Tuning a minibinder against EspC

The target was the excreted virulence factor EspC from Streptosporangiaceae, possibly a single domain of it.

Target sequence: MAATIRLSSDGPHSDEYTRQVADALSESVRVLNHATATGAGLASPATVYDVLGRASATIAGFDQLLRQIGKRLQRHLASGRLGDDHGDPASTVEQTLAELAAARQAAHTLTRRLERAFNATASLHLMDESEN

Starting 74-residue minibinder: SKKEKIIKKLYKKAQKLQDDYWENGDEDDEEKESNISQAYYQVSVLYFDFKINGNDSDDVIKKMKKILKKKLGI

Co-folded model of the target and the binder:
């Protein structure tokens, strides 16, 4: 039986729930890749329009997520309890935060590109054979 | 329609603030940046859902205005 997760902003706040939601995010993209690999999954330009718009909105949400991850790492470092296999947790966190900042910038660029693609597809439709 | 133009204007207001953050990237106020990011995301979800599903425009306007006021004071 495939795992089913109930998505709720009011749901339990736990490491386990966070990992389950992250798994569902990854699984959703994997399934979309399969669903759109055939013509049936993208038979209408309206479906392309739908997916592009939802993707743009979804990526816009990554800025908050990545900010919150970075803040949690900084708090763990400040606690004095963060270990590091390389022996320098401050340096490892600094490098991580730099990559997260770059990822947030790339996500903003991606959001805007997806929105432009969404807008560009708004006028597309398949012609009825009776219109030919 | 007139209400679709209002919805687009509310969305573009949040988008401009987010764009300005990335363009001028030396802003030191993390709380302000976080609020802008949250407002932009929440308003974006409403905007694209409206464009795709045609949600009730009065409801969308009310929700967008509430988000902008709560997060940005505007």
């Amino acid at each position: 039986m495939a795992a089913t997760i109930r998505l709720s902003s009011d749901g339990p706040h736990s490491d386990e729930y966070t990992r389950q939601v992250a798994d569902a995010l990854s699984e959703s993209v994997r399934v979309l890749n399969h669903a759109t690999a055939t013509g049936a999954g993208l038979a209408s330009p309206a479906t392309v329009y739908d997916v592009l718009g939802r993707a743009s909105a979804t990526i816009a949400g990554f800025d908050q997520l990545l900010r919150q991850i970075g803040k949690r790492l900084q708090r763990h470092l400040a606690s004095g309890r963060l270990g590091d296999d390389h022996g320098d947790p401050a340096s490892t966190v600094e490098q991580t935060l730099a990559e997260l900042a770059a990822a947030r910038q790339a996500a903003h660029t991606l959001t805007r590109r997806l929105e432009r693609a969404f807008n560009a597809t708004a006028s597309l439709h398949l012609m009825d054979e009776s219109e030919n | 329609s007139k209400k679709e133009k209002i919805i687009k204007k509310l969305y573009k207001k949040a988008q401009k603030l987010q764009d300005d953050y990335w363009e001028n990237g030396d802003e030191d106020d993390e709380e302000k940046e976080s609020n802008i990011s949250q407002a932009y995301y929440q308003v974006s979800v409403l905007y694209f859902d409206f464009k795709i599903n045609g949600n009730d425009s009065d409801d969308v306007i009310k929700k967008m205005k509430k988000i902008l006021k709560k997060k940005l004071g505007i």

All structures and binding effects described here were computed, not measured.

Trial 1 made Gln15Lys + Glu30Asp + Asp56Asn in the binder, and predicted affinity fell. Gln15 had lain against target Arg112 and hydrogen-bonded to target Glu115, while Glu30 only grazed the target and Asp56 sat in a loop without lasting contact. The variant could not be placed reliably, which left the cause unclear. The starting sequence remained the working design.

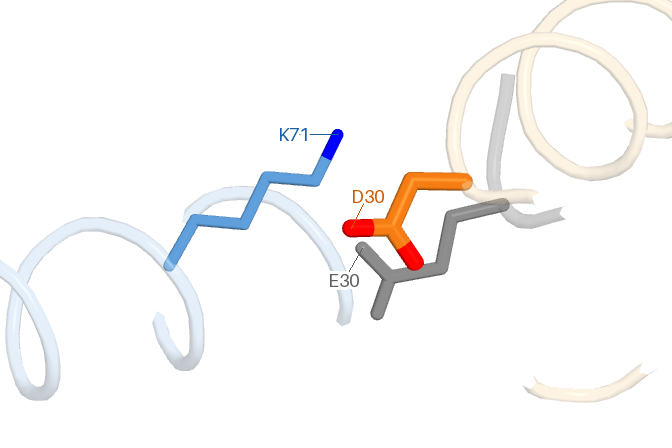
Glu30Asp near target Lys71, overlaid on the earlier pose, with the old side chain gray, the new one orange and target residues blue. Each close-up shows one of several predicted models, with close polar atoms joined by dashes; the text follows the consensus of the predictions, so the two can differ.

In trial 2, Gln15Asp + Ser37Ile + Phe48Leu reduced predicted binding. No dependable bound arrangement emerged. Isoleucine lacks the hydroxyl with which Ser37 could bond to target Asp63, and leucine is smaller than Phe48, which had covered target Gly53, Ser56, Ala57, Glu115 and Phe118. Either change may have contributed.

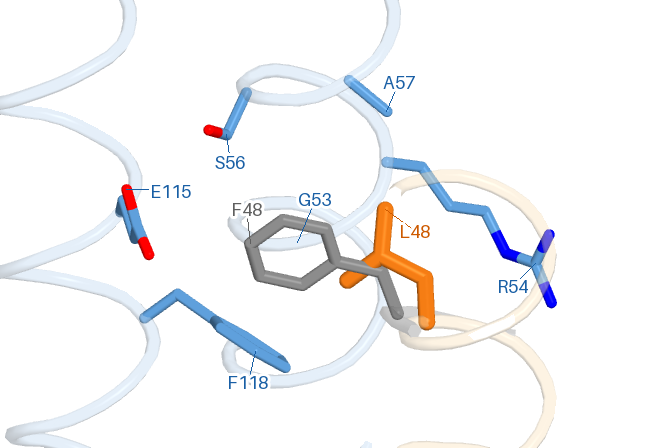
Phe48Leu among target Gly53, Ala57, Glu115 and Phe118.

With Tyr21Glu + Tyr40Glu, trial 3 made the modelled interaction much weaker. Tyr21 had hydrogen-bonded to target Arg104, and Tyr40 had rested on target Ala60 and Thr111. A carboxylate is probably a poor partner for that uncharged patch, although the variant's position was too uncertain to tell.

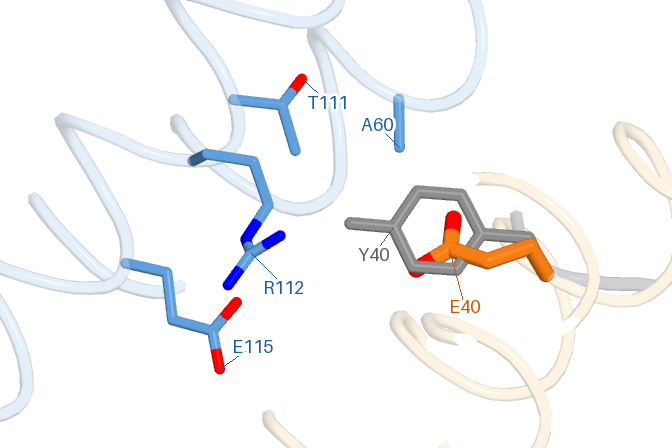
Tyr40Glu overlaid on the earlier pose, with target Ala60, Thr111, Arg112 and Glu115.

Trial 4 combined Tyr11Asn + Ser44Ile + Asn53Glu, and predicted affinity decreased. Tyr11 had hydrogen-bonded to target Glu115, which the shorter asparagine hardly reached. Ile44 met target Ala60, and Glu53 formed a salt bridge with target Arg54 but approached the like-charged Asp50. Binder Gln15 and Gln18 also lost packing, so losses along the first helix may have outweighed the gains.

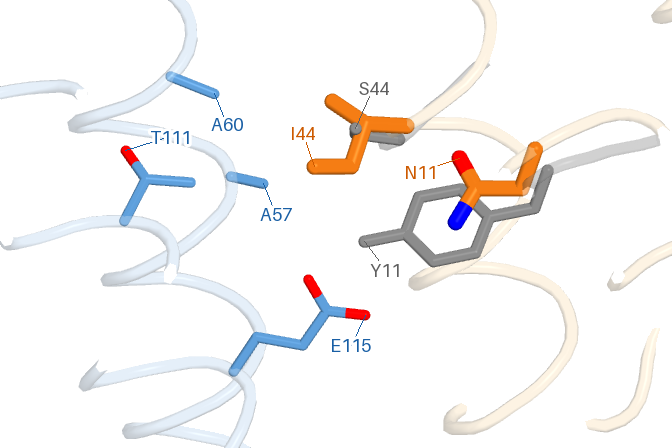
Ser44Ile and Tyr11Asn with target Ala57, Ala60, Thr111 and Glu115.

The Glu33Tyr + Ile52Phe variant of trial 5 was expected to be a far weaker binder. It gave up the charge that paired Glu33 with target Arg67, and put a bulky ring where Ile52 had nestled among target Tyr49, Asp50, Arg54 and Phe118. Both were plausible costs, but no trustworthy complex was obtained.

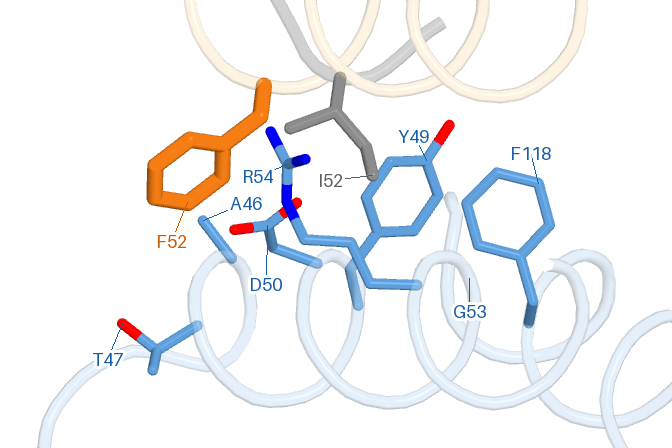
Ile52Phe among target Tyr49, Asp50, Arg54 and Phe118.

Trial 6, Glu33Met + Ser44Val + Phe48Leu, lowered predicted affinity. Neutral Met33 lost the salt bridge to target Arg67, and Leu48 kept only target Gly53 and Phe118 from the ring's broad footprint. Binder Asp49 also lost its pairing with target Arg54. New packing of Val44 against target Ala57 apparently did not compensate.

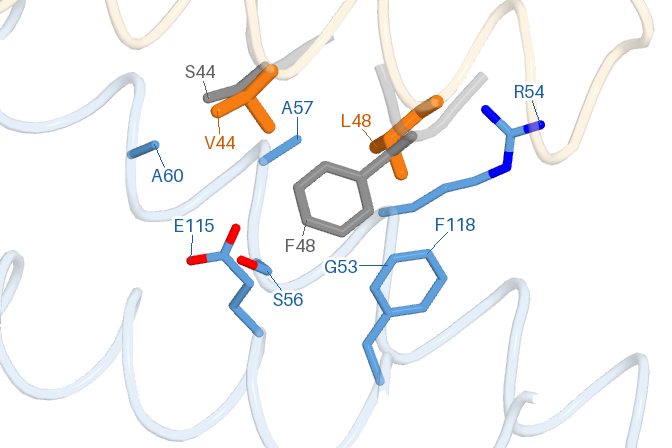
Phe48Leu and Ser44Val with target Gly53, Ala57, Ala60 and Phe118.

After Tyr21Phe + Ile52Leu in trial 7, predicted binding was reduced. Removing the Tyr21 hydroxyl removed its hydrogen bond to target Arg104. Leu52 kept isoleucine's neighbours, but binder Lys51 came away from target Phe118, perhaps because leucine's different branching altered the local fit.

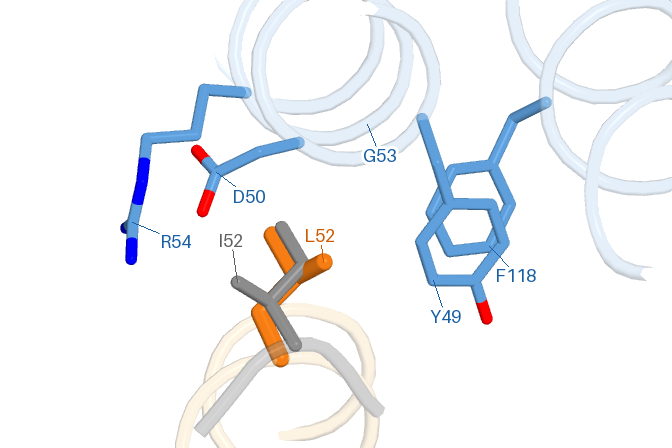
Ile52Leu with target Tyr49, Asp50, Arg54 and Phe118.

Trial 8 introduced Ser34Asp + Phe48Met + Lys51Arg, and predicted affinity rose. Where Ser34 had only brushed target Arg67, Asp34 formed salt bridges with it and with target Lys71. Flexible Met48 retained target Gly53, Glu115 and Phe118. Arg51 still leaned on Phe118 and added hydrogen bonds to target Tyr49 and Asn119. The new polar contacts probably helped, though no mutation was tested alone. This became the working design.

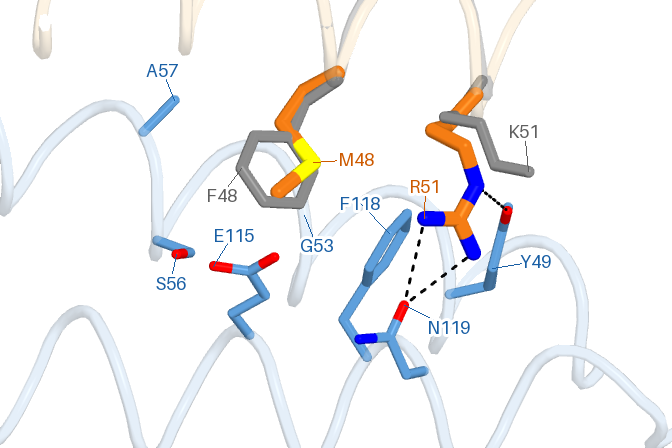
Phe48Met and Lys51Arg with target Tyr49, Gly53, Glu115, Phe118 and Asn119.

In trial 9, Gln18Tyr + Ser44Trp + Met48Phe sharply decreased predicted affinity. Gln18 had lain against target His108, and Ser44 now sat against target Ala57. Tryptophan may have been too large for that close approach between helices, but the variant had no reliable placement to confirm it.

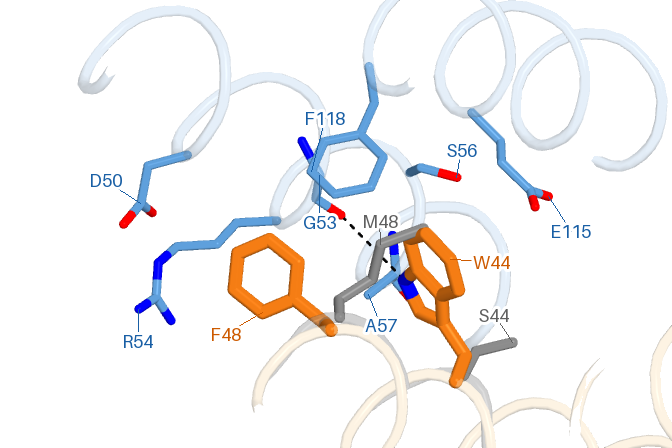
Met48Phe and Ser44Trp with target Gly53, Ala57, Glu115 and Phe118.

Glu27Ile + Glu30Asp + Ser57Ala improved predicted binding in trial 10. Binder positions 27 and 57 made no persistent target contact before or after. Glu30 had formed a salt bridge with target Lys71, whereas the shorter Asp30 paired with both Arg67 and Lys71, suggesting a better fit to this basic patch. Binder Asp49 also regained a bridge to target Arg54 that had lapsed in trial 8. All three mutations were carried forward.

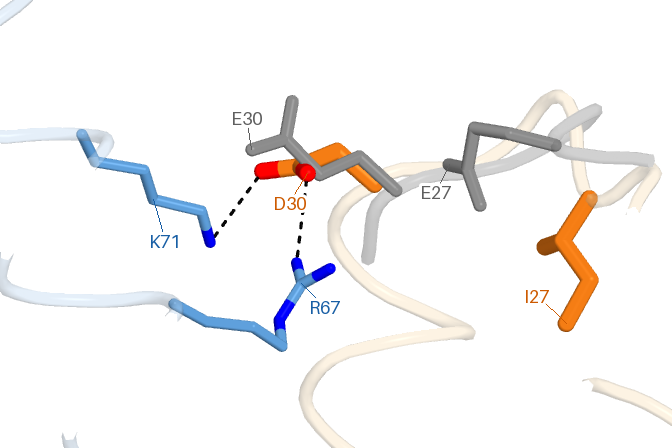
Glu30Asp and Glu27Ile with target Arg67 and Lys71.

Trial 11 tested Gln15Trp + Trp22Glu + Ile52Met, and the modelled interaction got much weaker. Trp22 had spread across target Arg104, Gln105 and His108; glutamate kept only His108 and brought negative charge near target Asp63. Trp15 lost the hydrogen bond to target Glu115, and Met52 lost target Tyr49. Damage at several sites probably added up.

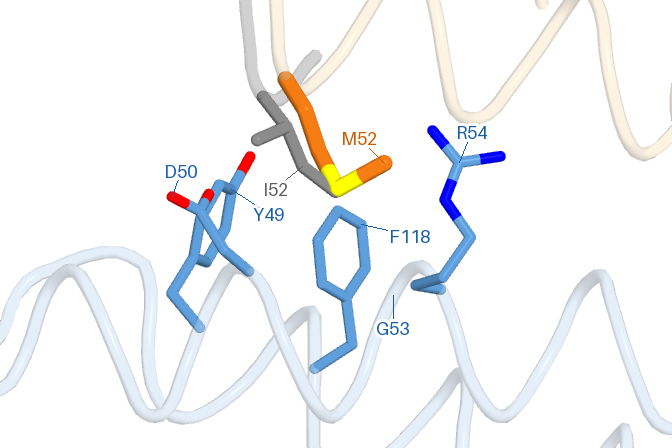
Ile52Met among target Tyr49, Asp50, Arg54 and Phe118.

With Gln15Met + Asn53Leu in trial 12, predicted affinity fell. Met15 still lay along target Arg112 but could not donate glutamine's hydrogen bond to target Glu115, a likely cost. Position 53 stayed marginal, while binder Tyr40 and Ser44 lost their packing against target Thr111 and Ala57, respectively.

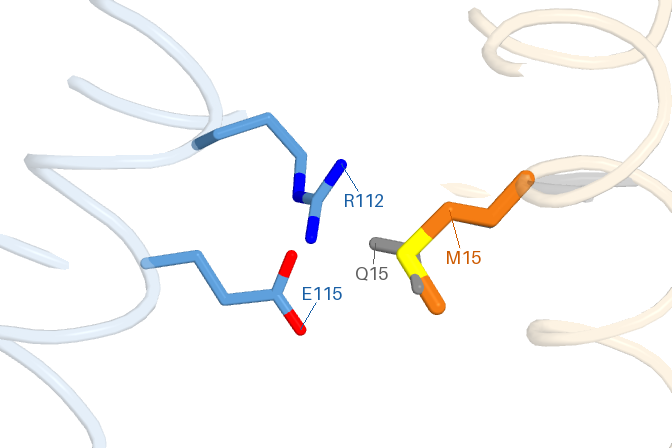
Gln15Met beside target Arg112 and Glu115.

Trial 13 paired Gln15Lys + Tyr40His, and predicted affinity increased. Lys15 formed a salt bridge with target Glu115 while resting against the like-charged Arg112. His40 traded tyrosine's packing on target Ala60 and Thr111 for a hydrogen bond to that arginine. Gln15Lys, like Glu30Asp, had been part of the setback in trial 1, a reminder that a combination's outcome need not apply to each member. The working design took both mutations.

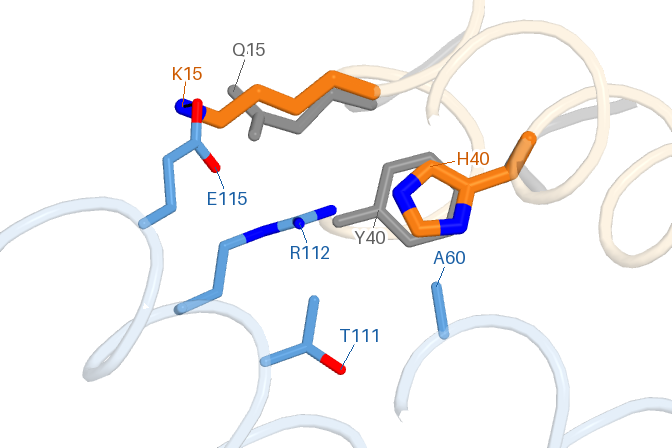
Gln15Lys and Tyr40His with target Ala60, Thr111, Arg112 and Glu115.

Lys15Glu + Glu33Arg + Asp49Glu, in trial 14, was expected to give a weaker binder. Each charge reversal found a partner but also a repulsive neighbour: Glu15 paired with target Arg112 near Glu115, and Arg33 with target Asp63 near Arg104. Glu49 kept its charge yet lost the bridge to target Arg54, suggesting that side-chain length mattered there.

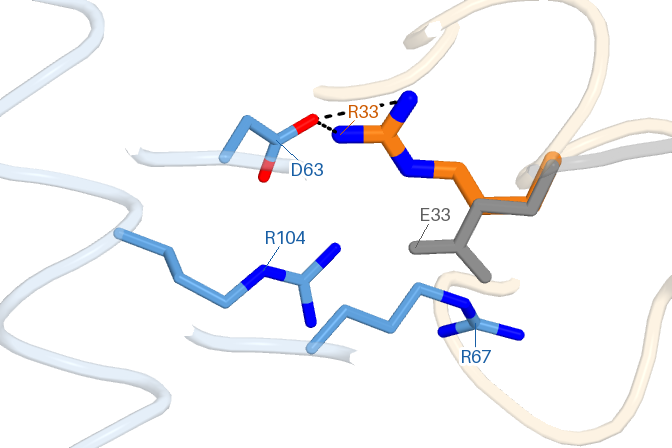
Glu33Arg among target Asp63, Arg67 and Arg104.

Trial 15 made Glu33Ile + Gln38Glu + Ile52Leu, and predicted affinity fell steeply. Ile33 still touched target Arg67 but lost the salt bridges to it and to target Arg104. Leu52 drew away from target Gly53 and Arg54. Glu38 stayed against target Gln64, so the other two mutations seemed the likelier causes.

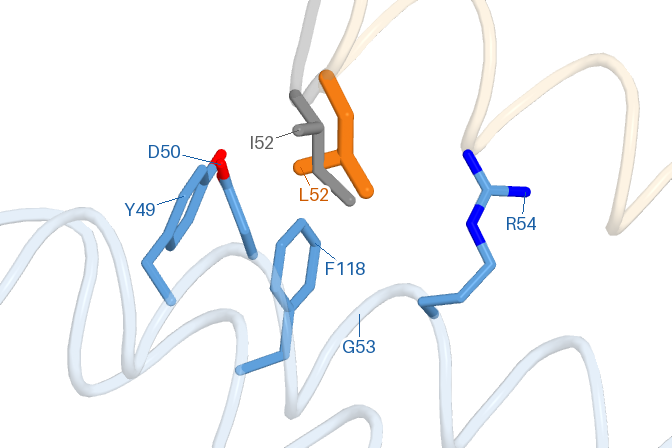
Ile52Leu beside target Tyr49, Asp50, Gly53, Arg54 and Phe118.

In trial 16, Asp19Ser + Ser37Phe greatly reduced predicted binding. Asp19 had hydrogen-bonded to target His108 and formed a salt bridge with target Arg112; serine offered only a hydrogen bond to the arginine. Phe37 replaced hydrogen bonds to target Asp63 and the Gln64 backbone with packing against Asp63 and Arg104. Its bulk may have wedged the helices apart, since binder Tyr41 and Ser44 both lost target Ala57.

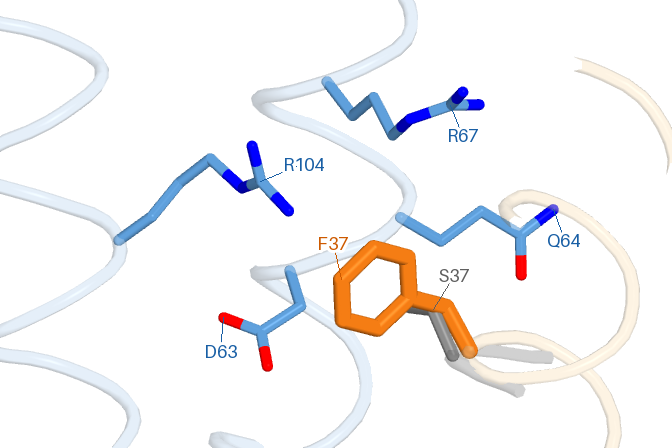
Ser37Phe with target Asp63, Gln64, Arg67 and Arg104.

Tyr41Phe + Arg51Lys weakened the modelled interaction in trial 17. Phe41 covered target Ala57, Ala60 and Gly61 just as tyrosine had. Lys51 stayed on target Phe118 but lost the hydrogen bonds to target Tyr49 and Asn119, which suggested that arginine's branched guanidinium group offered more than positive charge.

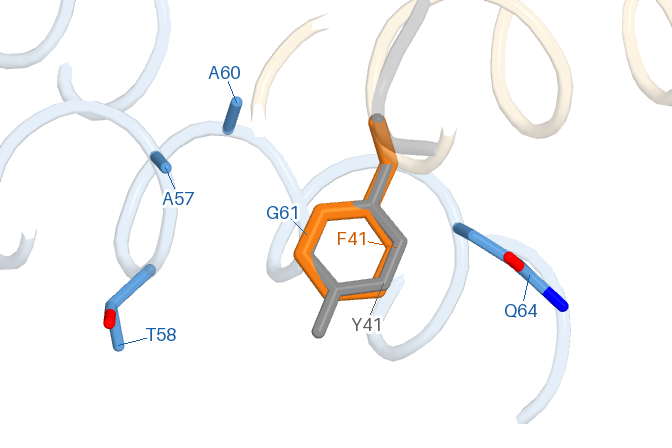
Tyr41Phe with target Ala57, Ala60, Gly61 and Gln64.

Trial 18 brought Tyr11Phe + Asp30Ala + Glu33Leu, and predicted affinity decreased. Phe11 kept its packing against target Glu115 without the hydrogen bond, Ala30 lost hold of target Arg67, and Leu33 gave up the salt bridges to target Arg67 and Arg104. Nonpolar contact apparently could not replace these polar pairings.

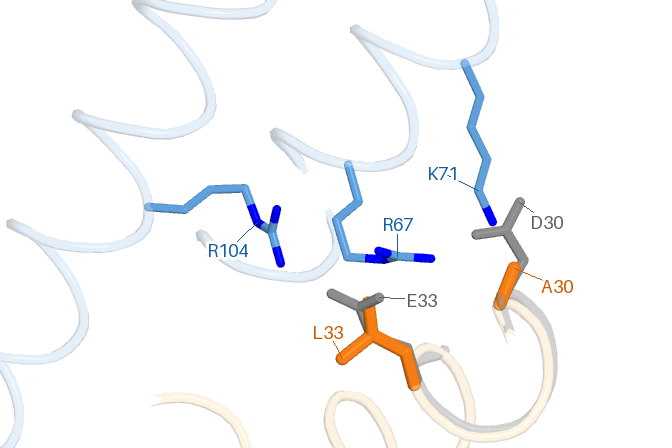
Glu33Leu and Asp30Ala with target Arg67, Lys71 and Arg104.

With Asp30Leu + Val45Ser in trial 19, predicted binding was greatly reduced. Leu30 preserved the backbone hydrogen bond to target Arg67 but not the salt bridge. Position 45 only skimmed target Ala57 either way, while neighbouring binder Ser44 lost its packing there. These modest changes did not fully explain so large a drop.

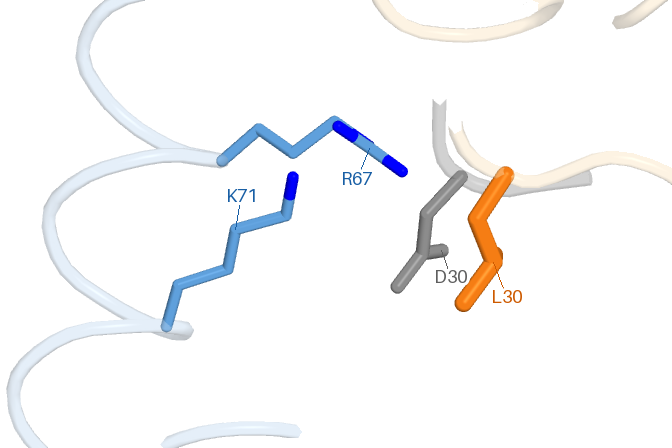
Asp30Leu beside target Arg67 and Lys71.

The best design overall was the working design from trial 13, expected to be a far stronger binder than the start and modelled with a confident interface. It carried Gln15Lys + Glu27Ile + Glu30Asp + Ser34Asp + Tyr40His + Phe48Met + Lys51Arg + Ser57Ala.

Final sequence: SKKEKIIKKLYKKAKKLQDDYWENGDIDDDEKEDNISQAHYQVSVLYMDFRINGNDADDVIKKMKKILKKKLGI

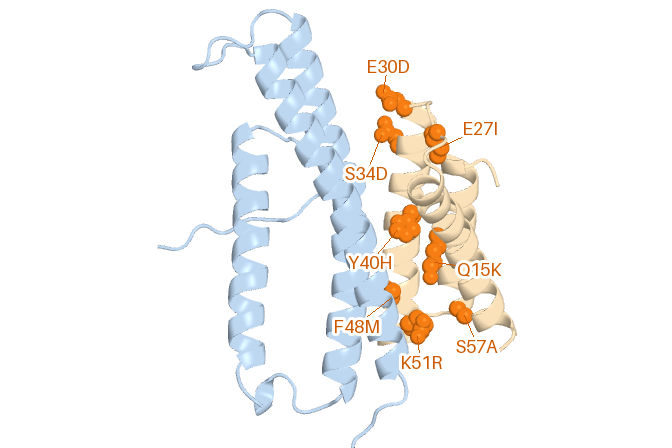
The final complex, with the target pale blue, the binder pale orange and side chains that differ from the start as orange spheres.

Because mutations always came in groups, the preferences of single positions remained inferences. On the binder's second helix, the predictions favored acidic Asp30, Glu33 and Asp34 facing target Arg67, Lys71 and Arg104. Further along, they favored small serines at 37 and 44, a hydrogen-bonding histidine at 40, and an aromatic ring at 41 over target Ala57, Ala60 and Gly61. Binder Met48, Arg51 and Ile52 gathered around target Phe118, with Asp49 paired to target Arg54.

On the first helix, the predictions favored Tyr11 and Lys15 as polar partners for target Glu115, Asp19 for target His108 and Arg112, and the broad Trp22 ring across target Arg104, Gln105 and His108. They disfavored combinations that stripped charge from the binder's acidic cluster, put bulkier nonpolar side chains at 37 or 44, or replaced Ile52, even with leucine.